# Side-chain replacements in a minibinder against Arabidopsis ABCG3

The target was ABC transporter G family member 3 (ABCG3) from Arabidopsis thaliana, in a sequence that may represent one domain: IAWKDLTVTMKGKRKYSDKVVKSSNGYAFPGTMTVIMGPAKSGKSTLLRALAGRLPPSAKMYGEVFVNGSKSHMPYGSYGFVERETQLIGSLTVREFLYYSALLQLPGFLFQKRSVVEDAIQAMSLSDYANKLIGGHCYMKGLRSGERRRVSIARELVMRPHILFIDEPLYHLDSVSALLMMVTLKKLASMGCTLVFTIYQSSTEVFGLFDRICLLSNGNTLFFGETLACLQHFSNAGFPCPI

The starting binder was a helical miniprotein of 87 residues: SPEDLQRLAEKIIELTREVFRALLLAKQGDPETALRKIEDLERKLQELEDEIGKYSPEEAKRLQDEVELLREWLEYIRKLIEFLLRE

The site on the target had two parts. A helix presented Glu96 and a largely hydrophobic surface of Tyr99, Tyr100, Leu103 and Leu104. Loops supplied the rest, notably Ile89, Ser91 and Leu92, and the stretch of His137, Cys138, Tyr139 and Met140.

The binder engaged this site with helices 1 and 3. Along helix 1, Leu5, Ala9, Ile13 and Thr16 met the target's loops, Arg17 formed a salt bridge with target Glu96, and Phe20 sat against target Ile89, Leu92 and Tyr100. Binder Leu23, Leu24 and Lys27 continued onto the target helix. From helix 3, Trp73 touched target Ile89 and Leu104, while binder Glu59, Arg62, Leu63 and Glu66 lined the loop bearing target Tyr139.

All structures and binding effects described here were computed, and none was measured. Each design was built from and compared with the best one so far, called the reference. Every replacement was in the binder.

## 1. Leu5 to Glu, Leu80 to Met

Replacing Leu5 with Glu and Leu80 with Met gave a predicted loss, and the starting design remained the reference. Glu5 still lay against target Tyr139, and Met80 reached target Leu104, which the leucine had only grazed. A carboxylate was probably a poorer partner than leucine for the aromatic ring, although the two replacements were not tested separately.

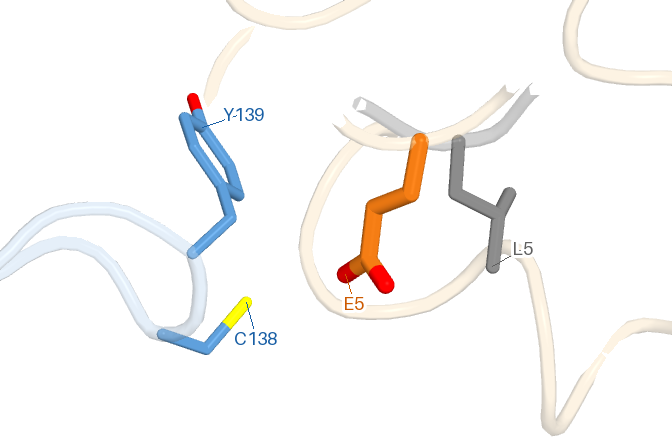
Binder Leu5 to Glu, with the old side chain in gray, the new one in orange, and target Cys138 and Tyr139 in blue. Here and below, any dashes link polar atoms that lie close in one sampled model; the discussion ignores those that don't recur across predictions.

## 2. Leu69 to Lys, Tyr76 to Trp

With Leu69 to Lys and Tyr76 to Trp, the design slightly underperformed in silico and was set aside. Position 69 had no stable contact with the target either way. The larger Trp76 ring rested on target Leu104, which tyrosine had hardly reached, while binder Ala9 lost target Cys138. The added hydrophobic contact brought no net predicted benefit.

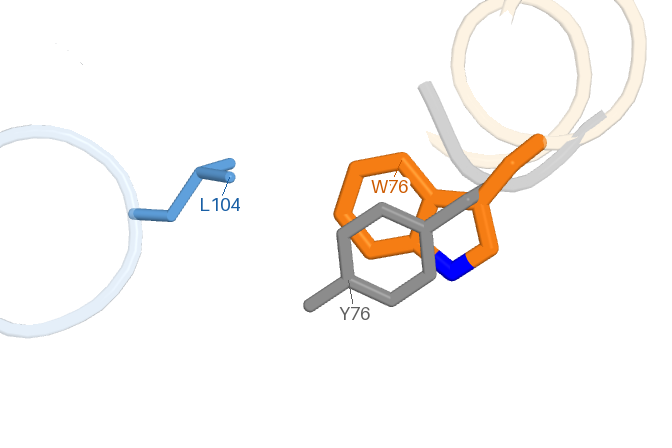
Binder Tyr76 to Trp beside target Leu104.

## 3. Lys27 to Arg, Leu69 to Lys

Pairing Lys27 to Arg with Leu69 to Lys produced a slight predicted gain, and both entered the reference. Arg27 kept the lysine's hydrogen bond to the backbone of target Leu103 but gave up its contact with target Phe111. Lys69 again stayed off the interface, so the contacts offered no clear explanation.

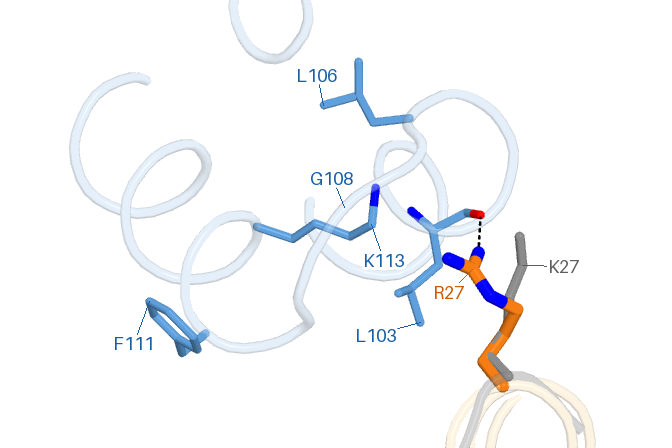
Binder Lys27 to Arg near target Leu103, Phe111 and Lys113.

## 4. Arg27 to Lys, Leu80 to Phe

Arg27 to Lys together with Leu80 to Phe was expected to reduce affinity, and neither was kept. Lys27 touched target Leu103 without the arginine's backbone hydrogen bond, and Phe80 lost even the leucine's marginal contact with target Leu104. Either the missing bond or an awkwardly placed ring could have been responsible.

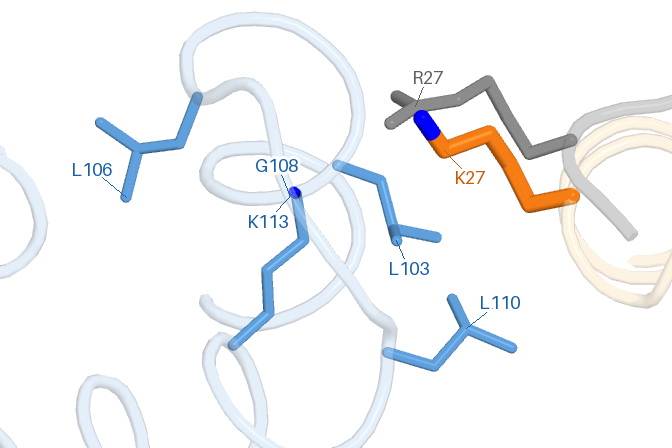
Binder Arg27 to Lys near target Leu103, Leu106 and Leu110.

## 5. Arg27 to Lys, Leu45 to Ile, Val67 to Leu

The combination of Arg27 to Lys, Leu45 to Ile and Val67 to Leu left predicted affinity essentially unchanged, so the reference stood. This time Lys27 retained the hydrogen bond to the backbone of target Leu103, which either basic side chain can donate. The two conservative aliphatic replacements made no lasting contact with the target.

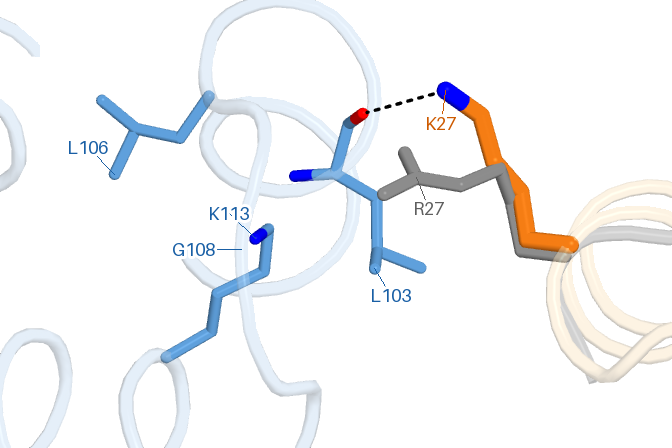
Binder Arg27 to Lys with target Leu103, Leu106, Gly108 and Lys113.

## 6. Arg21 to Glu, Arg27 to Lys

A design carrying Arg21 to Glu and Arg27 to Lys came out about level in silico and was not adopted. Position 21 only brushed target Tyr100, whichever charge it carried. Lys27 exchanged the hydrogen bond to target Leu103 for a simple contact, and binder Thr16 and Leu23 picked up target Leu92 and Leu103, respectively. The bond thus looked dispensable, which shifted suspicion in design 4 toward Phe80.

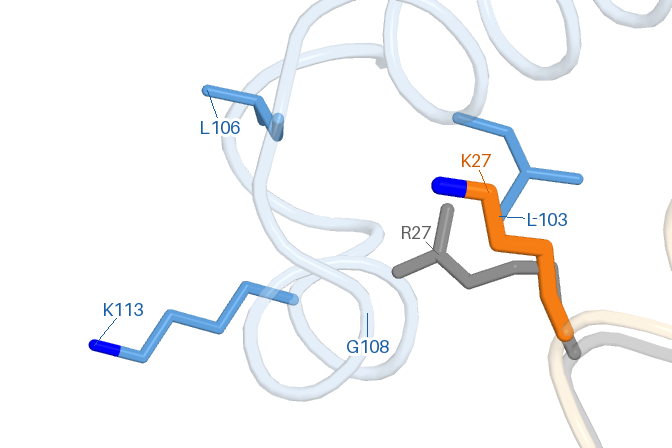
Target Leu103, Leu106, Gly108 and Lys113 around binder Arg27 to Lys.

## 7. Val19 to Ala, Arg27 to Lys

Val19 to Ala with Arg27 to Lys slightly outperformed the reference in silico and replaced it. Lys27 again leaned on target Leu103 without the hydrogen bond, and neither residue at position 19 engaged the target. Alanine's greater helix propensity may have helped, but the contacts did not explain the result. The reference now differed from the start by Ala19 and Lys69.

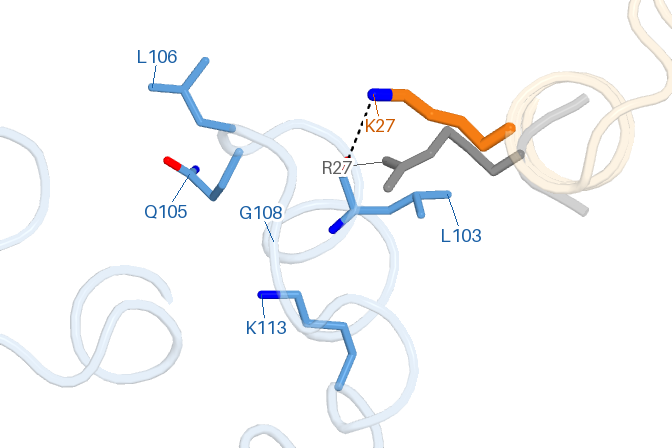
Binder Arg27 to Lys beside target Leu103, Gln105 and Leu106.

## 8. Ala19 to Ile, Val67 to Ile

Changing Ala19 to Ile and Val67 to Ile made no appreciable difference to predicted affinity, and the reference was retained. Neither position bore on the target. Elsewhere, target Tyr139 lost its contact with binder Leu5 and its backbone hydrogen bond with binder Gln6, but gained binder Arg62 as a neighbor. These and other rearrangements may have cancelled out.

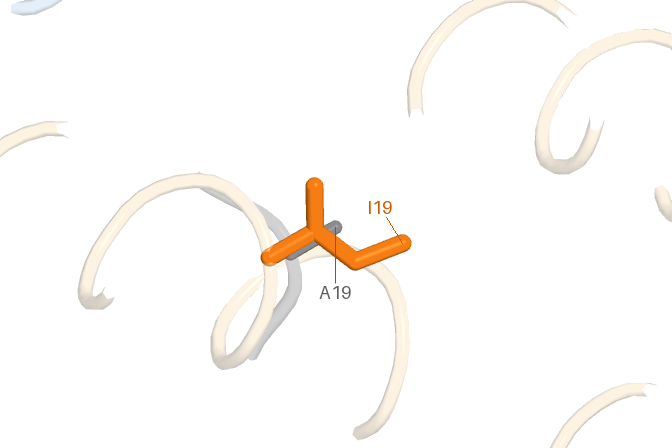
Binder Ala19 to Ile, with no target residue close enough to be drawn.

## 9. Ile13 to Phe, Ala19 to Val

Ile13 to Phe and Ala19 to Val led to a predicted loss and were dropped. Phe13 met the same target residues as isoleucine, Ser91 and Met140. Binder Arg17 gained a hydrogen bond to the backbone of target Ser91, while binder Gln6 lost its bond to that of target Tyr139. Since position 19 had seemed tolerant, the likelier cause was a ring too bulky for the space between the loops.

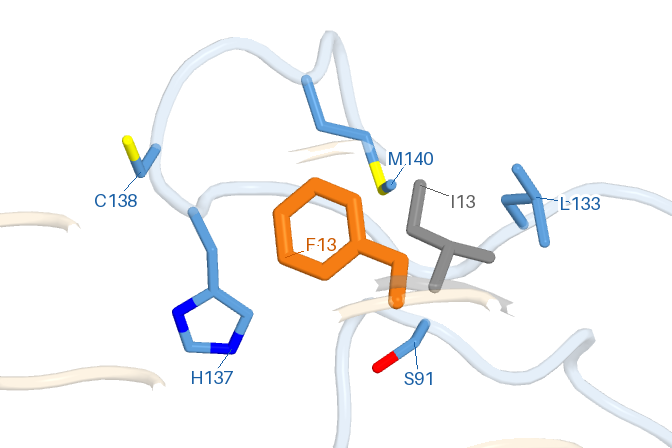
Binder Ile13 to Phe among target Ser91, Leu133, His137, Cys138 and Met140.

## 10. Glu14 to Arg, Thr33 to Glu, Arg62 to Tyr

Together, Glu14 to Arg, Thr33 to Glu and Arg62 to Tyr were expected to enhance affinity, and all three were carried forward. Where Arg62 had touched only target Cys138, Tyr62 spread across His137, Cys138 and Tyr139. Binder Ile12 and Glu66 also gained contact with target Met140. Positions 14 and 33 stayed outside the interface, so better coverage of the loop by an uncharged ring was the most plausible explanation, though it was not isolated.

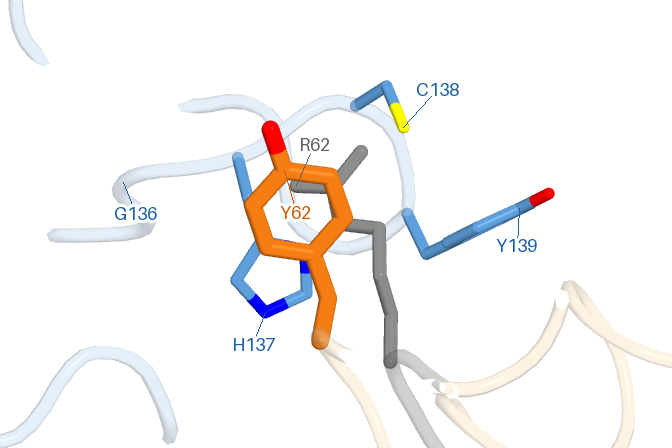
Binder Arg62 to Tyr beside target Gly136, His137, Cys138 and Tyr139.

## 11. Arg14 to Glu, Ala19 to Val

Reverting Arg14 to Glu and Ala19 to Val was roughly neutral in silico, leaving the reference in place. Neither position held a contact with the target, although binder Tyr62 slipped off target Tyr139 and binder Tyr76 off target Leu104. The result suggested that Arg14 had contributed little to the preceding predicted gain.

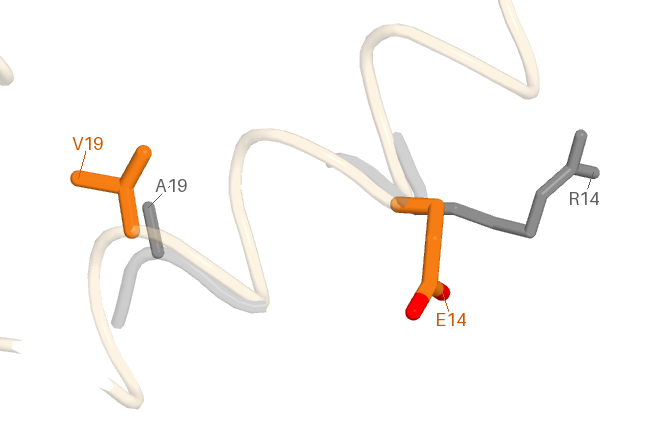
Binder Arg14 to Glu and Ala19 to Val, with no target residue near enough to show.

## 12. Glu66 to Thr

The single replacement Glu66 to Thr caused a predicted loss, so glutamate stayed. Glu66 had hydrogen-bonded to target His137 and lain against both that ring and target Met140. The shorter threonine lost the bond and only skimmed target Ser91 and Met140. The binder also shifted, and its Phe20 left target Ile89 and Leu92. Glutamate's reach and carboxylate apparently helped hold the whole binder in register.

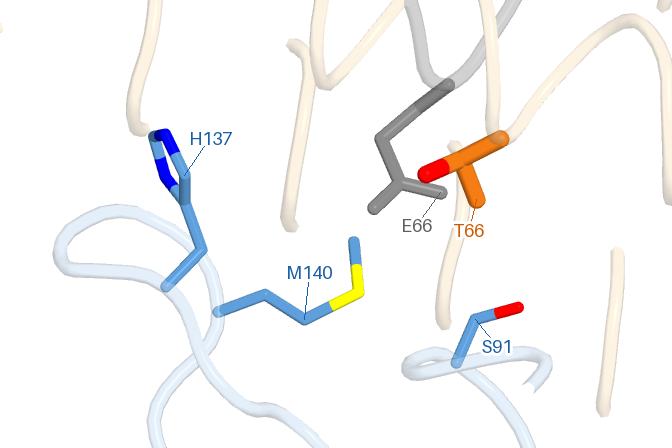
Binder Glu66 to Thr with target Ser91, His137 and Met140.

## 13. Ala19 to Val, Glu33 to Thr, Tyr62 to Leu

Ala19 to Val, Glu33 to Thr and Tyr62 to Leu yielded a predicted gain, and this design became the reference. Leu62 kept contact with target His137 and Tyr139 while giving up Cys138. The other two replacements restored starting residues outside the interface. A compact hydrophobic side chain may have fitted the two target rings better than tyrosine did, even while covering less of the loop.

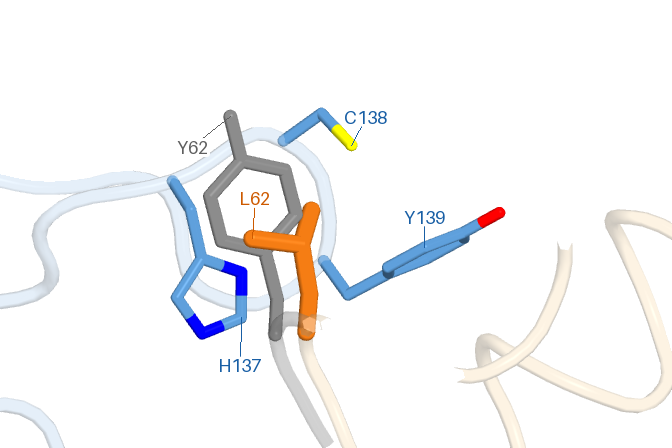
Binder Tyr62 to Leu beside target His137, Cys138 and Tyr139.

## 14. Arg14 to Glu, Glu59 to Leu, Leu62 to Arg

With Arg14 to Glu, Glu59 to Leu and Leu62 to Arg, the design underperformed by a wide margin in silico and was discarded. Arg62 lost the leucine's contacts with target His137 and Tyr139 and scarcely reached Cys138. Leu59 lacked the glutamate's faint contact with target Tyr139, and position 14 remained uninvolved. Binder Gln6 and Ile12 also let go of target Tyr139 and Met140, suggesting that both helices had loosened from this loop.

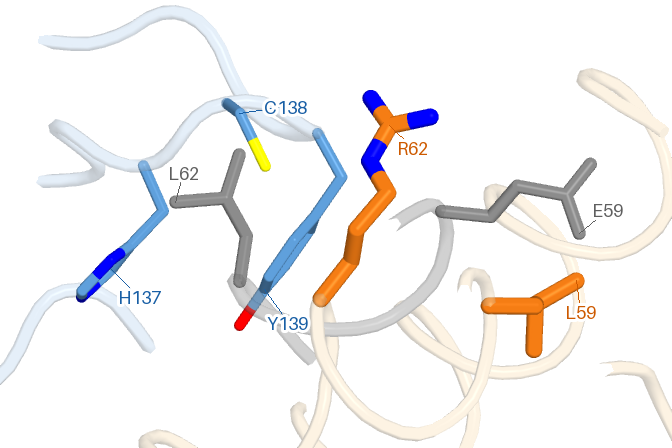
Binder Leu62 to Arg and Glu59 to Leu near target His137, Cys138 and Tyr139.

## 15. Pro2 to Leu, Arg14 to Glu, Leu62 to Arg

Pro2 to Leu, Arg14 to Glu and Leu62 to Arg were expected to reduce affinity sharply, and the reference held. Leu2 made fuller contact with target Tyr139 than proline had, but Arg62 touched only target Cys138. The hydrogen bond from binder Gln6 to target Tyr139 disappeared again, as did the contact between binder Ile12 and target Met140. A leucine near the amino terminus apparently could not substitute for one at position 62.

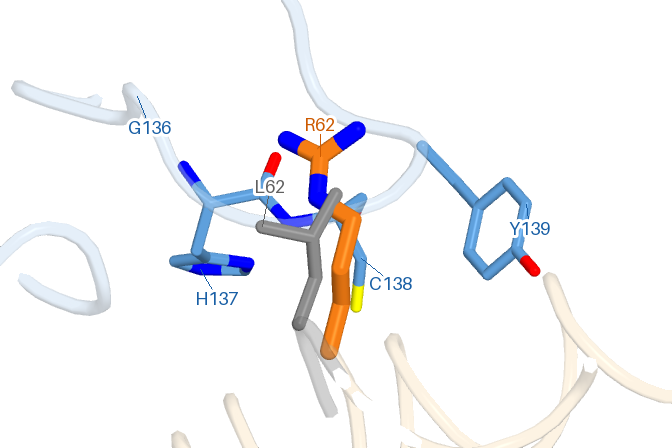
Binder Leu62 to Arg with target Gly136, His137, Cys138 and Tyr139.

## 16. Arg14 to Glu, Leu25 to Glu, Leu62 to Arg

Combining Arg14 to Glu, Leu25 to Glu and Leu62 to Arg brought a large predicted loss, and none was retained. Positions 14 and 25 had no persistent target partners. Arg62 traded the two target rings for Cys138, and binder Glu66 lost its hydrogen bond to target His137. This again pointed to position 62, although an indirect effect of Glu25 remained possible.

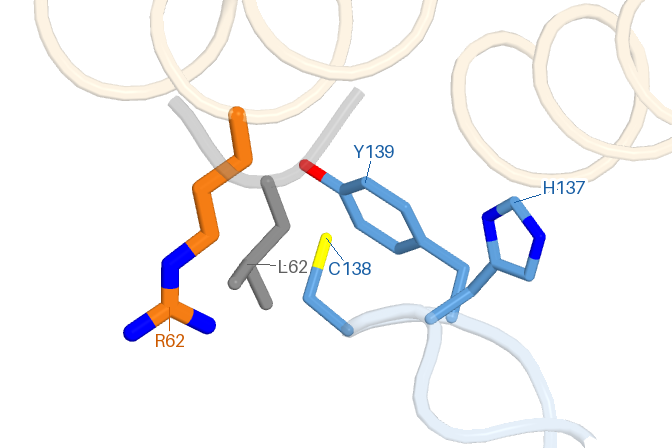
Target His137, Cys138 and Tyr139 next to binder Leu62 to Arg.

## 17. Glu10 to Leu, Arg14 to Glu, Leu62 to Arg

The design with Glu10 to Leu, Arg14 to Glu and Leu62 to Arg underperformed in silico, leaving the reference unchanged. Positions 10 and 14 stayed clear of the target. Arg62 kept target Tyr139 but lost His137, and binder Gln6 again came away from the loop. The backbone of binder Glu59 gained a hydrogen bond to target Tyr139, which may partly explain why this predicted loss was milder than the previous three.

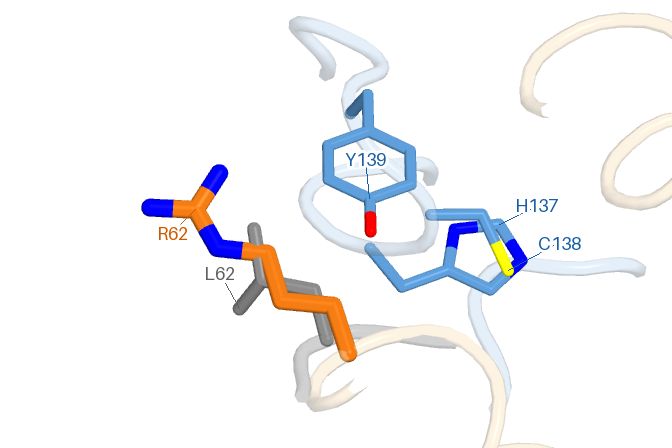
Binder Leu62 to Arg alongside target His137, Cys138 and Tyr139.

## The final design

The best design overall was design 13: SPEDLQRLAEKIIRLTREVFRALLLAKQGDPETALRKIEDLERKLQELEDEIGKYSPEEAKLLQDEVEKLREWLEYIRKLIEFLLRE

It far outperformed the starting binder in silico, although its interface was predicted with only moderate confidence. The net replacements were Glu14 to Arg, Arg62 to Leu and Leu69 to Lys, and of these only Leu62 contacted the target.

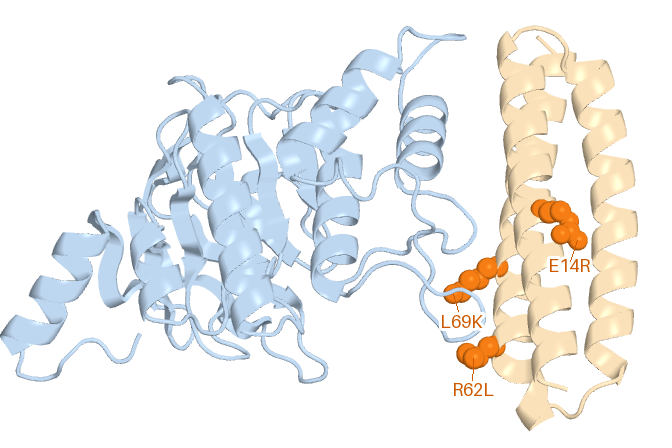
The final complex, with the target in pale blue, the binder in pale orange and the side chains that differ from the start as orange spheres.

## What this target wants from a binder

The predictions favored a hydrophobic binder face, with Phe20, Leu23, Leu24 and Trp73 covering the target helix and the neighboring target Ile89 and Leu92, and binder Arg17 paired with target Glu96. These binder residues were never replaced, so their importance was inferred from contacts alone.

The clearest preferences lay at the target loop from His137 to Met140. At binder position 62, designs with leucine did best, followed by tyrosine and then arginine, consistent with a compact nonpolar partner for target His137 and Tyr139, though this position never changed alone. At binder position 66, the predictions favored glutamate, long enough to hydrogen-bond to target His137. On helix 1, the best design had Ile12 and Ile13 against target Met140, and binder Gln6 bonded to the backbone of target Tyr139.

Binder position 27 accepted lysine or arginine, and positions 14 and 19 seemed to matter little. The predictions argued against arginine at 62 and threonine at 66 and, more tentatively, against glutamate at 5, phenylalanine at 13 and larger rings at 76 or 80.